Antibody variants against the addiction module antidote protein

Target, the addiction module antidote protein: METTRFDIADYLDSEEMIAEYLNTVLEDGDSSDLIVAIGHIAKSIGMTKIAEKTGMSRPSLYKALSDGAKPQFGTIMKVLKAIGGQIKVKPMSA

Starting antibody Fv, with heavy and light chains each numbered sequentially: VH: QVQLVQSGAEVKKPGASVKVSCKAFGYTFTKHFIHWVRQAPGQGLEWVGWIRPHKGRTRYAQKFQGRVTMTRDTSISTAYMELSRLRSDDTAVYYCARGSLYLGGTFVSWGQGTMVTVSS VL: DIQMTQSPSSVSASVGDRVTIACQASQYVSSELNWYQQRPGKAPQLLIYKASRLKSGVPSRFSGSGSGTDFTLTINSLQPEDFATYYCQQNIFQPLTFGGGTKLEIK

Predicted starting complex, target first:
């Protein structure tokens, strides 16, 4: 077998898998990992569609989800809702 | 907590096959990768391949292509690795490991290992 | 295949010492580099992922650095439980490949 990239986006083929990916990023990653993950999902769904659902212009959406971006939390909430996700808070046990 | 529990040690003759099991606990089995990694006595680590339990998709290192088969039974959260046409240089500890959906090719949890000894 | 070269292959050190282990990839792997610790008779355990990020529960005396092809694991103030074999592993290309290991022994 030739050398090939190991790209996790190739395995996000349902809403359930997308949600599990985001939850895993939230458990194990940091805020910059979350921005990157949301960007991958948004591109997989279609940036035009996400822009329509959020009411953002395409340039603003690309800028907000670019590597190293620090978007406002309200922007992240809009994009999460547009990709079919929501945030629920669970108390930390011990 | 995540736990991977493997089947017991096996002793086999050259030319036989072995099937090692790996039962997963503490996470959604179907949504993450199961990798298999082996270690010959006194040697380093060698990746064998992965299975994605969701649809049973697999990828094998070229060295094992044609001799390894990875399967799963999602009803009991168990992955399997079968290696055929065994040779003495297949003697190793075989580990299963979880690749989280976030990190994919990073082995975040490991089974205890299964010693497979191939001797004539 | 991506070859991962570790150096040294072994090192002797004392409790309290600082040890540095090098790993070189045969081609660019960005920051997709993991470090594992394996104690004798045990399965490996993830220490560091993405070159520099500590897995939850790993002591802060462990640190990783590097990008591209050259990576380093540093252990500050060695403890008795740190005497083990350490492996680097790249995870951006398949087949996934490990370094040959570095055995850290008590002096």
């Amino acid at each position: 077998m030739e050398t090939t990239r190991f790209d996790i986006a190739d395995y996000l083929d349902s809403e359930e898998m997308i949600a599990e990916y985001l939850n895993t990023v939230l458990e194990d990653g940091d805020s910059s990992d979350l921005i990157v993950a949301i960007g991958h999902i948004a591109k997989s769904i279609g940036m035009t569609k996400i822009a329509e659902k959020t009411g953002m212009s395409r340039p603003s959406l690309y800028k907000a989800l670019s590597d190293g971006a620090k978007p406002q939390f309200g922007t992240i909430m809009k994009v999460l809702k547009a990709i079919g996700g929501q945030i629920k808070v669970k108390p930390m046990s011990a | 907590q995540v736990q991977l529990v493997q089947s017991g040690a096996e002793v086999k003759k050259p030319g036989a096959s072995v099937k090692v099991s790996c039962k997963a606990f503490g996470y959604t089995f179907t949504k993450h990768f199961i990798h298999w990694v082996r270690q010959a006595p006194g040697q380093g680590l060698e990746w064998v391949g992965w299975i994605r339990p969701h649809k049973g998709r697999t990828r094998y290192a070229q060295k094992f292509q044609g001799r390894v088969t990875m399967t799963r039974d999602t009803s009991i959260s168990t992955a399997y690795m079968e290696l055929s046409r065994l040779r003495s240089d297949d003697t190793a500890v075989y580990y299963c490991a979880r690749g989280s959906l976030y990190l994919g090719g990073t082995f975040v949890s490991w089974g205890q290992g299964t010693m497979v000894t191939v001797s004539s | 295949d991506i070859q991962m070269t570790q150096s040294p292959s072994s090192v002797s050190a004392s409790v309290g010492d600082r040890v540095t282990i090098a790993c070189q990839a045969s081609q660019y792997v960005s920051s997709e580099l993991n470090w594992y610790q394996q104690r004798p008779g045990k399965a490996p355990q993830l220490l560091i992922y993405k070159a520099s990020r500590l897995k939850s529960g790993v002591p802060s005396r462990f640190s990783g650095s590097g990008s591209g092809t050259d990576f380093t694991l540093t252990i500050n103030s060695l403890q008795p439980e740190d005497f083990a074999t350490y492996y680097c592993q790249q995870n951006i290309f398949q087949p996934l490949t490990f370094g040959g290991g570095t055995k850290l022994e008590i002096k």

All structures and outcomes here are computed predictions rather than experimental measurements.

Round 1. Should I expect light R53K to boost binding over the starting design? Prediction: No, expect no change. In CDR-L2, the arginine forms a salt bridge with target D33, while the lysine pairs with both target D30 and D33. Either positive side chain appears to suit this acidic patch, and reaching D30 brings no evident advantage. The starting design remains the incumbent, the best design so far and the one on which the next swap is made.

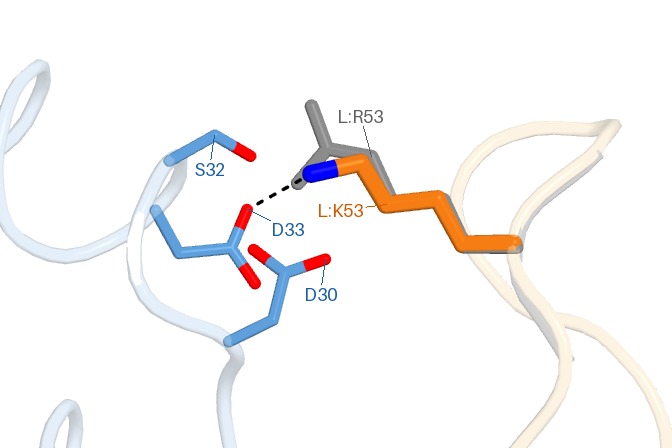
Light R53K near target D30, S32 and D33, with the old side chain gray, the new one orange and target residues blue. The close-ups each come from a single predicted structure, whose polar contacts are dashed; the discussion ignores those that don't recur across predictions.

Round 2. With heavy R52K and light Q94L together, is binding stronger or weaker? Prediction: Neither; about equal. In CDR-H2, heavy R52 hydrogen-bonds to the backbone of target Y11, whereas lysine only grazes target Y11 and M17. In CDR-L3, leucine keeps the glutamine's backbone hydrogen bond with target T4 and its packing against target F6. Neither original side chain seems essential here, although paired swaps could mask each other. Neither swap is kept.

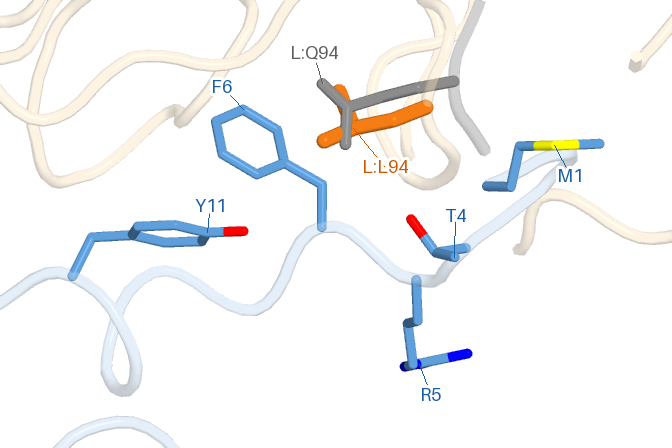
Light Q94L beside target T4, R5, F6 and Y11.

Round 3. Does the heavy R59F variant hold on to the target more tightly? Prediction: Seemingly not; its grip stays similar. This CDR-H2 arginine hydrogen-bonds to target T4, which the phenylalanine hardly reaches. Light Q94 gains a hydrogen bond to that same threonine, perhaps offsetting the loss, and contacts around target M1 rearrange. The incumbent stays.

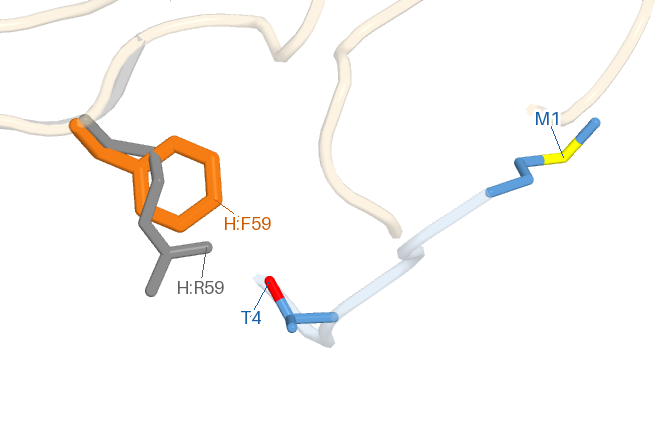
Heavy R59F with target M1 and T4.

Round 4. Should I expect heavy K31Q to improve binding? Prediction: No, expect much the same. The CDR-H1 lysine lies against target M17 and E20, on a helix. Glutamine keeps those contacts and also reaches target E16. Trading one flexible polar side chain for another seems to matter little, even with the positive charge gone. The swap is dropped.

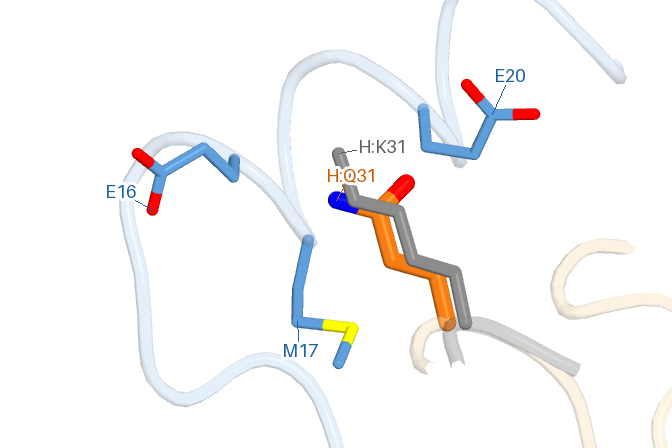
Heavy K31Q beside target E16, M17 and E20.

Round 5. Which word fits the heavy F33W variant's binding: stronger or weaker? Prediction: Neither; about equal. Both rings at this CDR-H1 position rest against target F6, I8 and Y11, a largely hydrophobic cluster. Tryptophan is bigger but reaches no new target residue, which suggests that phenylalanine already covers the patch adequately. The incumbent keeps heavy F33.

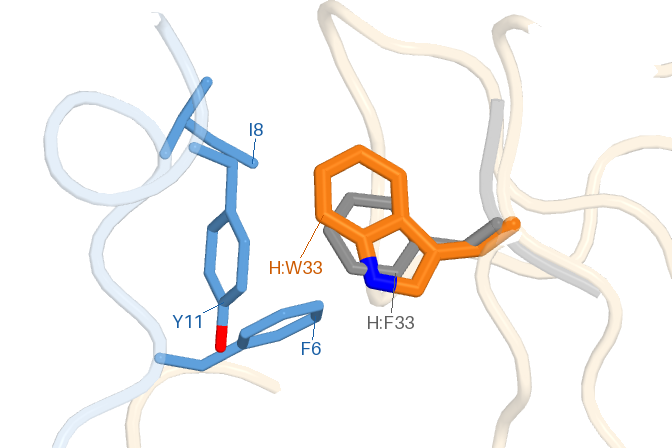
Heavy F33W with target F6, I8 and Y11.

Round 6. Does the light I92E variant grip the target more tightly? Prediction: Seemingly yes. The CDR-L3 isoleucine lies against target R5, and its backbone hydrogen-bonds to that of target F6. Glutamate preserves the backbone bond and forms a salt bridge with R5. A polar side chain is plausibly a better neighbour for arginine than a branched hydrocarbon, though this swap alone cannot separate polarity from charge. Light I92E joins the incumbent.

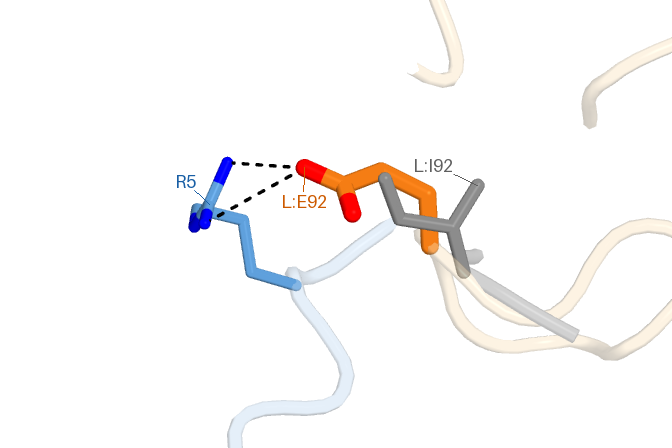
Light I92E next to target R5.

Round 7. Should I expect heavy G104P to boost binding? Prediction: Yes, a boost is likely. With no side chain, the CDR-H3 glycine scarcely meets target F6 and I8, whereas the proline ring packs against both. Covering this hydrophobic surface probably helps, and proline may also steady the loop by restricting its backbone. The predicted gain comes despite a lost hydrogen bond between heavy H32 and target E20. Heavy G104P is carried forward.

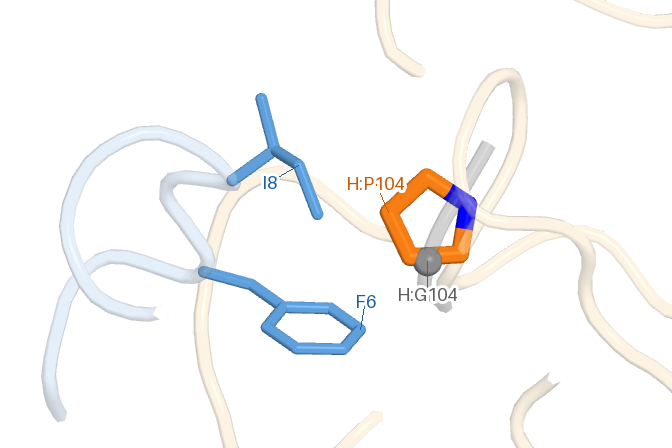
Heavy G104P beside target F6 and I8.

Round 8. Pick the word for the heavy K31F variant's binding: stronger or weaker? Prediction: Stronger. In the incumbent, this CDR-H1 lysine packs against target E20 and forms a salt bridge with it. Phenylalanine gives up the charge pair and lies across target E16, M17 and E20, while heavy H32 regains its hydrogen bond to E20. Glutamine reached the same residues in round 4 without benefit, so the likely advantage is a broad nonpolar ring against the methionine and the glutamates' carbon stems. Heavy K31F is kept.

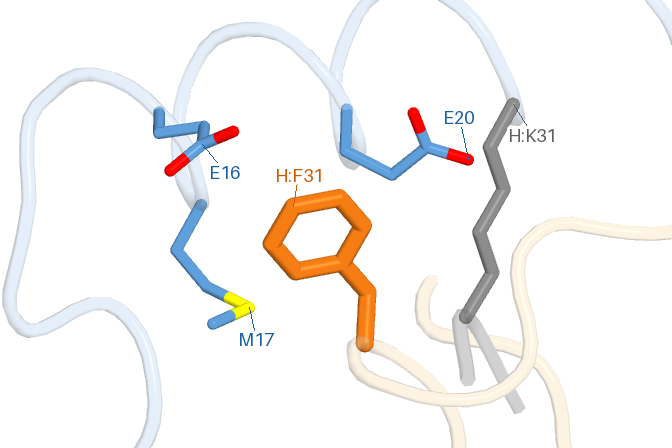
Heavy K31F with target E16, M17 and E20.

Round 9. Does the light Q94F variant hold the target more tightly? Prediction: Seemingly not; its grip loosens sharply. In the incumbent, this CDR-L3 glutamine hydrogen-bonds to target Y11. Phenylalanine loses that bond while keeping the backbone bond to target T4 and the packing against target F6. Elsewhere, heavy F33 loses contact with F6, and light D1 and I2 let go of target T3. Since leucine was tolerated in round 2, albeit in another background, the ring's bulk may be disturbing its neighbours. The incumbent stands.

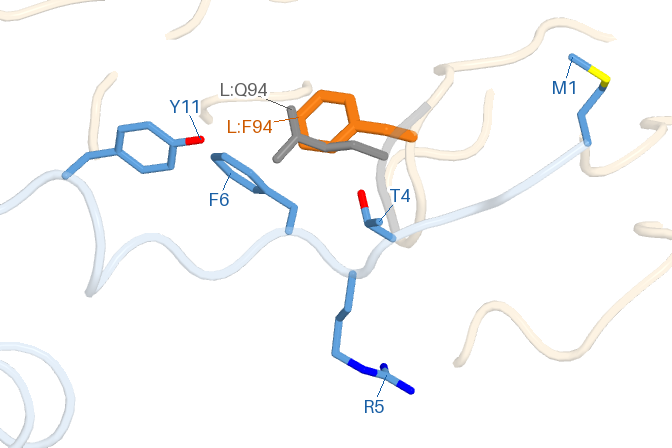
Light Q94F among target T4, R5, F6 and Y11.

Round 10. Should I expect light F93D to strengthen binding? Prediction: No, expect a steep decline. This CDR-L3 phenylalanine stretches along target T3, T4 and R5 in the N-terminal loop. Aspartate offers only a hydrogen bond to T4, apparently a poor exchange for the ring's broad surface. Packing is also lost between heavy W50 and target Y11, and between heavy P104 and target I8. The swap is discarded.

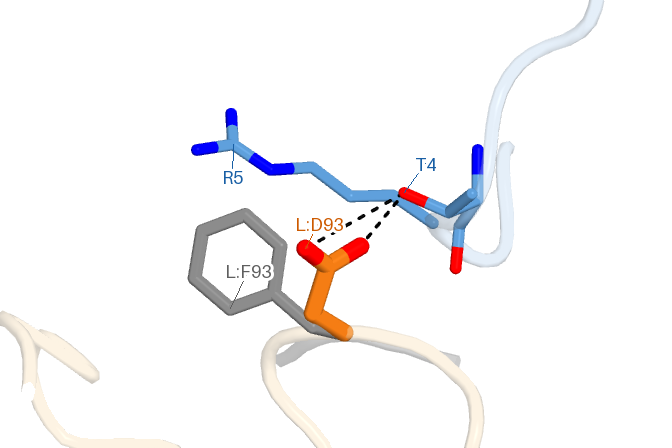
Light F93D near target T4 and R5.

Round 11. Is the light E92Q variant's binding stronger or weaker? Prediction: Neither; about equal. Glutamine retains the backbone hydrogen bond with target F6 but cannot form the salt bridge with target R5. This sharpens the lesson of round 6: the advantage over isoleucine probably comes from a polar side chain of this shape more than from the charge. The incumbent keeps light E92.

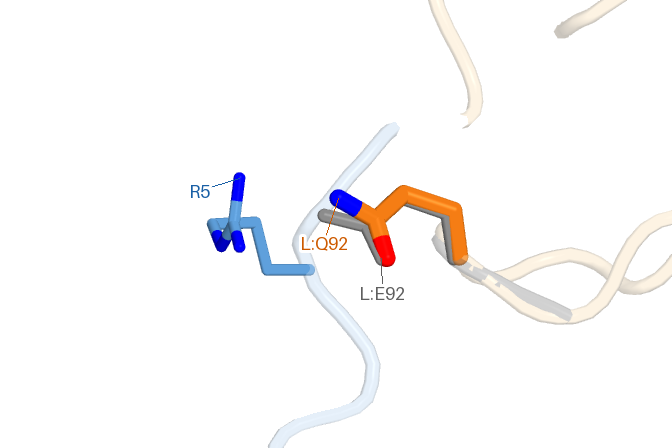
Light E92Q next to target R5.

Round 12. Does the light F93L variant hold on more tightly? Prediction: Seemingly not; its grip loosens greatly. Leucine still touches target R5 but misses target T3 and T4, which the phenylalanine covers, and light D1 loses its backbone hydrogen bond to T3. Taken with the aspartate result, this suggests that the position needs the reach and flat face of a ring, and that hydrophobicity alone is not enough. Light F93 stays.

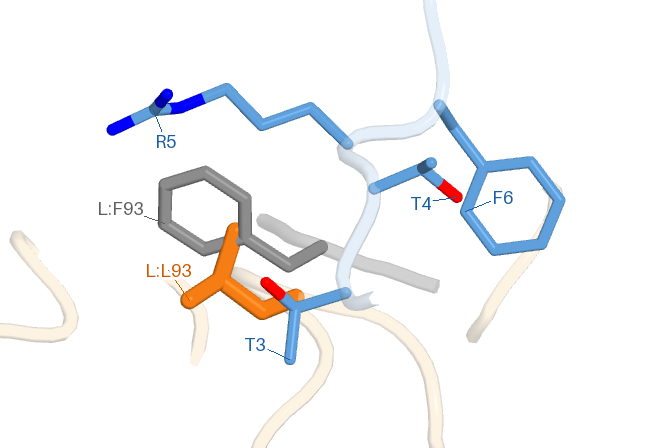
Light F93L alongside target T3, T4, R5 and F6.

Round 13. Should I expect heavy R52L together with light N91I to boost binding? Prediction: Yes, a boost is likely. In CDR-H2, leucine gives up the arginine's hydrogen bond to the backbone of target Y11 but still packs against target Y11 and M17. Nearby, heavy H54 gains a hydrogen bond to target E16, and heavy K55 settles against target D13. In CDR-L3, light position 91 only brushes target F6 before and after. A compact nonpolar residue may suit the Y11 and M17 surface, but neither swap is tried alone, so neither can take the credit. Both enter the incumbent.

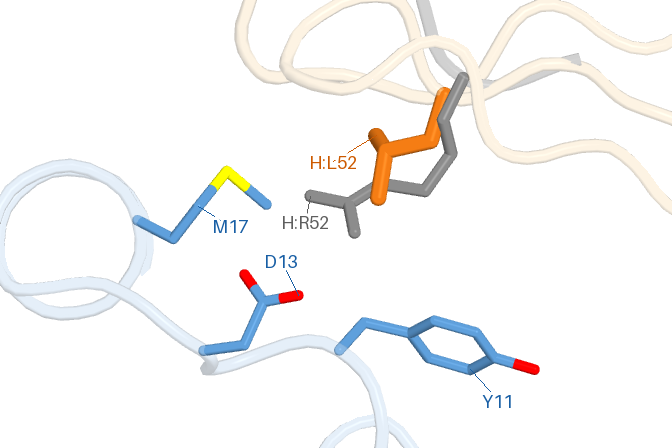
Heavy R52L with target Y11, D13 and M17.

Round 14. On this incumbent, does heavy R59F make binding stronger or weaker? Prediction: Neither; about equal. The arginine now touches target M1 and hydrogen-bonds to target T4 and the backbone of target E2. Phenylalanine keeps only the M1 contact. As in round 3, the arginine's hydrogen bonds seem dispensable, perhaps because water can replace them near the end of the target chain. The swap is not kept.

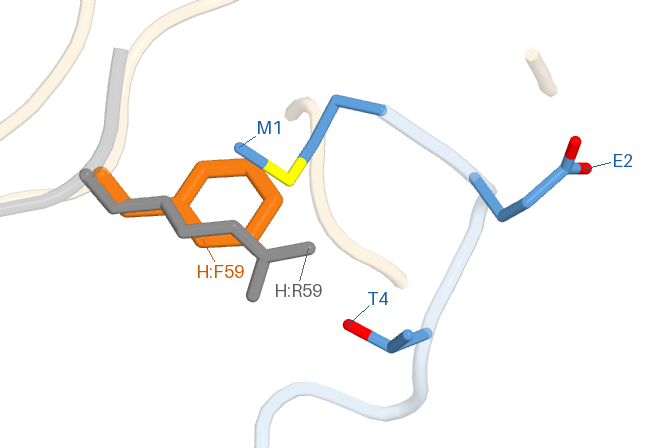
Heavy R59F near target M1, E2 and T4.

Round 15. Does the light Q94Y variant grip the target more firmly? Prediction: Seemingly not; its grip becomes far looser. Like glutamine, tyrosine makes the backbone bond with target T4, packs against target F6 and hydrogen-bonds to target Y11. It even adds packing against target T4 and R5, so its own contacts do not explain the drop. However, heavy H35 and W50 both lose contact with F6. Together with round 9, this suggests that an aromatic ring here disrupts the heavy chain's fit around that residue. The incumbent is unchanged.

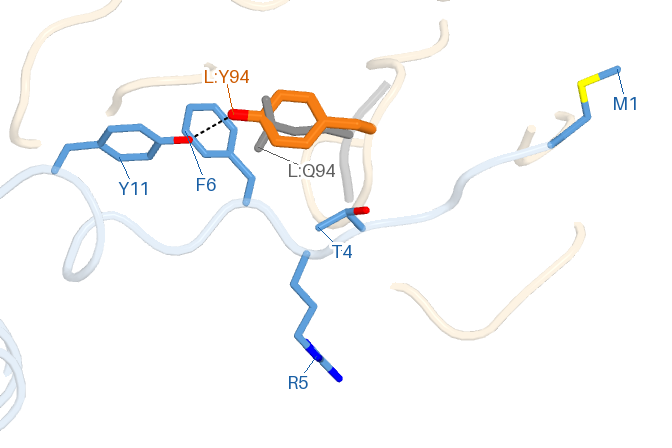
Light Q94Y among target T4, R5, F6 and Y11.

Round 16. Should I expect heavy H54Y to boost binding? Prediction: No, expect no change. The CDR-H2 histidine hydrogen-bonds to target E16 and rests against target M17. Tyrosine does the same, adds a hydrogen bond to target S14, and packs against S14 and E16. The added contacts may merely repay the cost of stripping water from these polar groups. The incumbent keeps heavy H54.

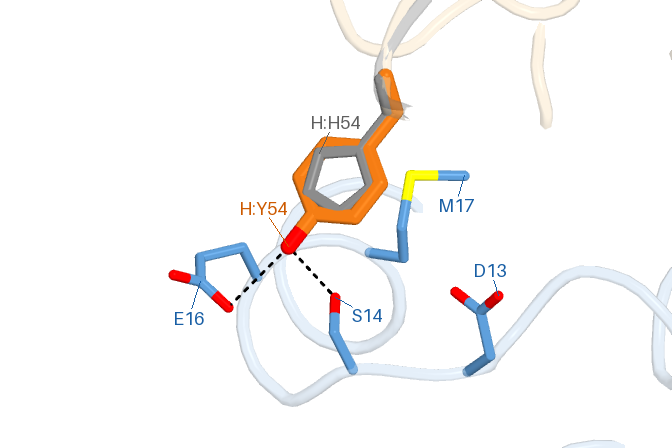
Heavy H54Y beside target D13, S14, E16 and M17.

The best design overall is the incumbent from round 13, which is predicted to bind far better than the start. It carries heavy K31F, R52L and G104P with light N91I and I92E.

Final design: VH: QVQLVQSGAEVKKPGASVKVSCKAFGYTFTFHFIHWVRQAPGQGLEWVGWILPHKGRTRYAQKFQGRVTMTRDTSISTAYMELSRLRSDDTAVYYCARGSLYLPGTFVSWGQGTMVTVSS VL: DIQMTQSPSSVSASVGDRVTIACQASQYVSSELNWYQQRPGKAPQLLIYKASRLKSGVPSRFSGSGSGTDFTLTINSLQPEDFATYYCQQIEFQPLTFGGGTKLEIK

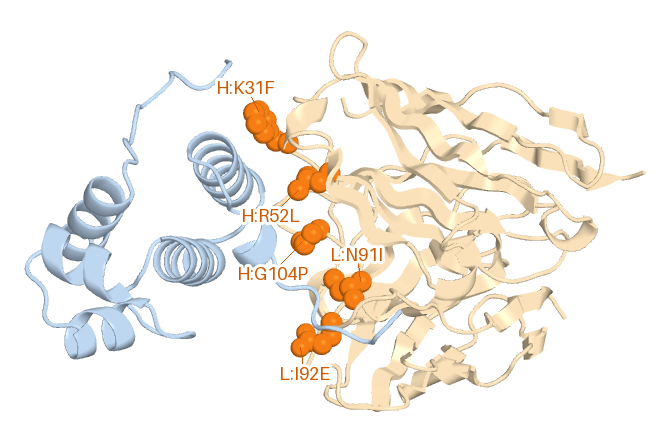
The whole final complex, with the target pale blue, the binder pale orange and the side chains that differ from the start as orange spheres.

What does this target want from a binder? Along its N-terminal loop, the predictions favor a CDR-L3 that pairs backbone to backbone with target T4 and F6. They prefer glutamate or glutamine at light 92 beside target R5, phenylalanine at light 93 across target T3 to R5, and a modestly sized side chain such as glutamine at light 94.

Over target F6, I8, Y11 and M17, the predictions favor nonpolar cover: proline at heavy 104, phenylalanine at heavy 31 and an aromatic ring at heavy 33, with heavy W50 alongside. Leucine at heavy 52 and isoleucine at light 91 are supported only as a pair. In the model, heavy L101 and Y102 extend the packing over target Y21, T24 and V25, though neither was varied. Positive side chains meet the acidic spots, with heavy K55 and R57 at target D13, and arginine or lysine at light 53 facing target D33.

The predictions argue most strongly against replacing the ring at light 93 with a smaller side chain and against putting an aromatic ring at light 94. They also give little reason to chase individual salt bridges or hydrogen bonds at light 53, heavy 54 or heavy 59, where gaining or losing them leaves predicted binding about the same.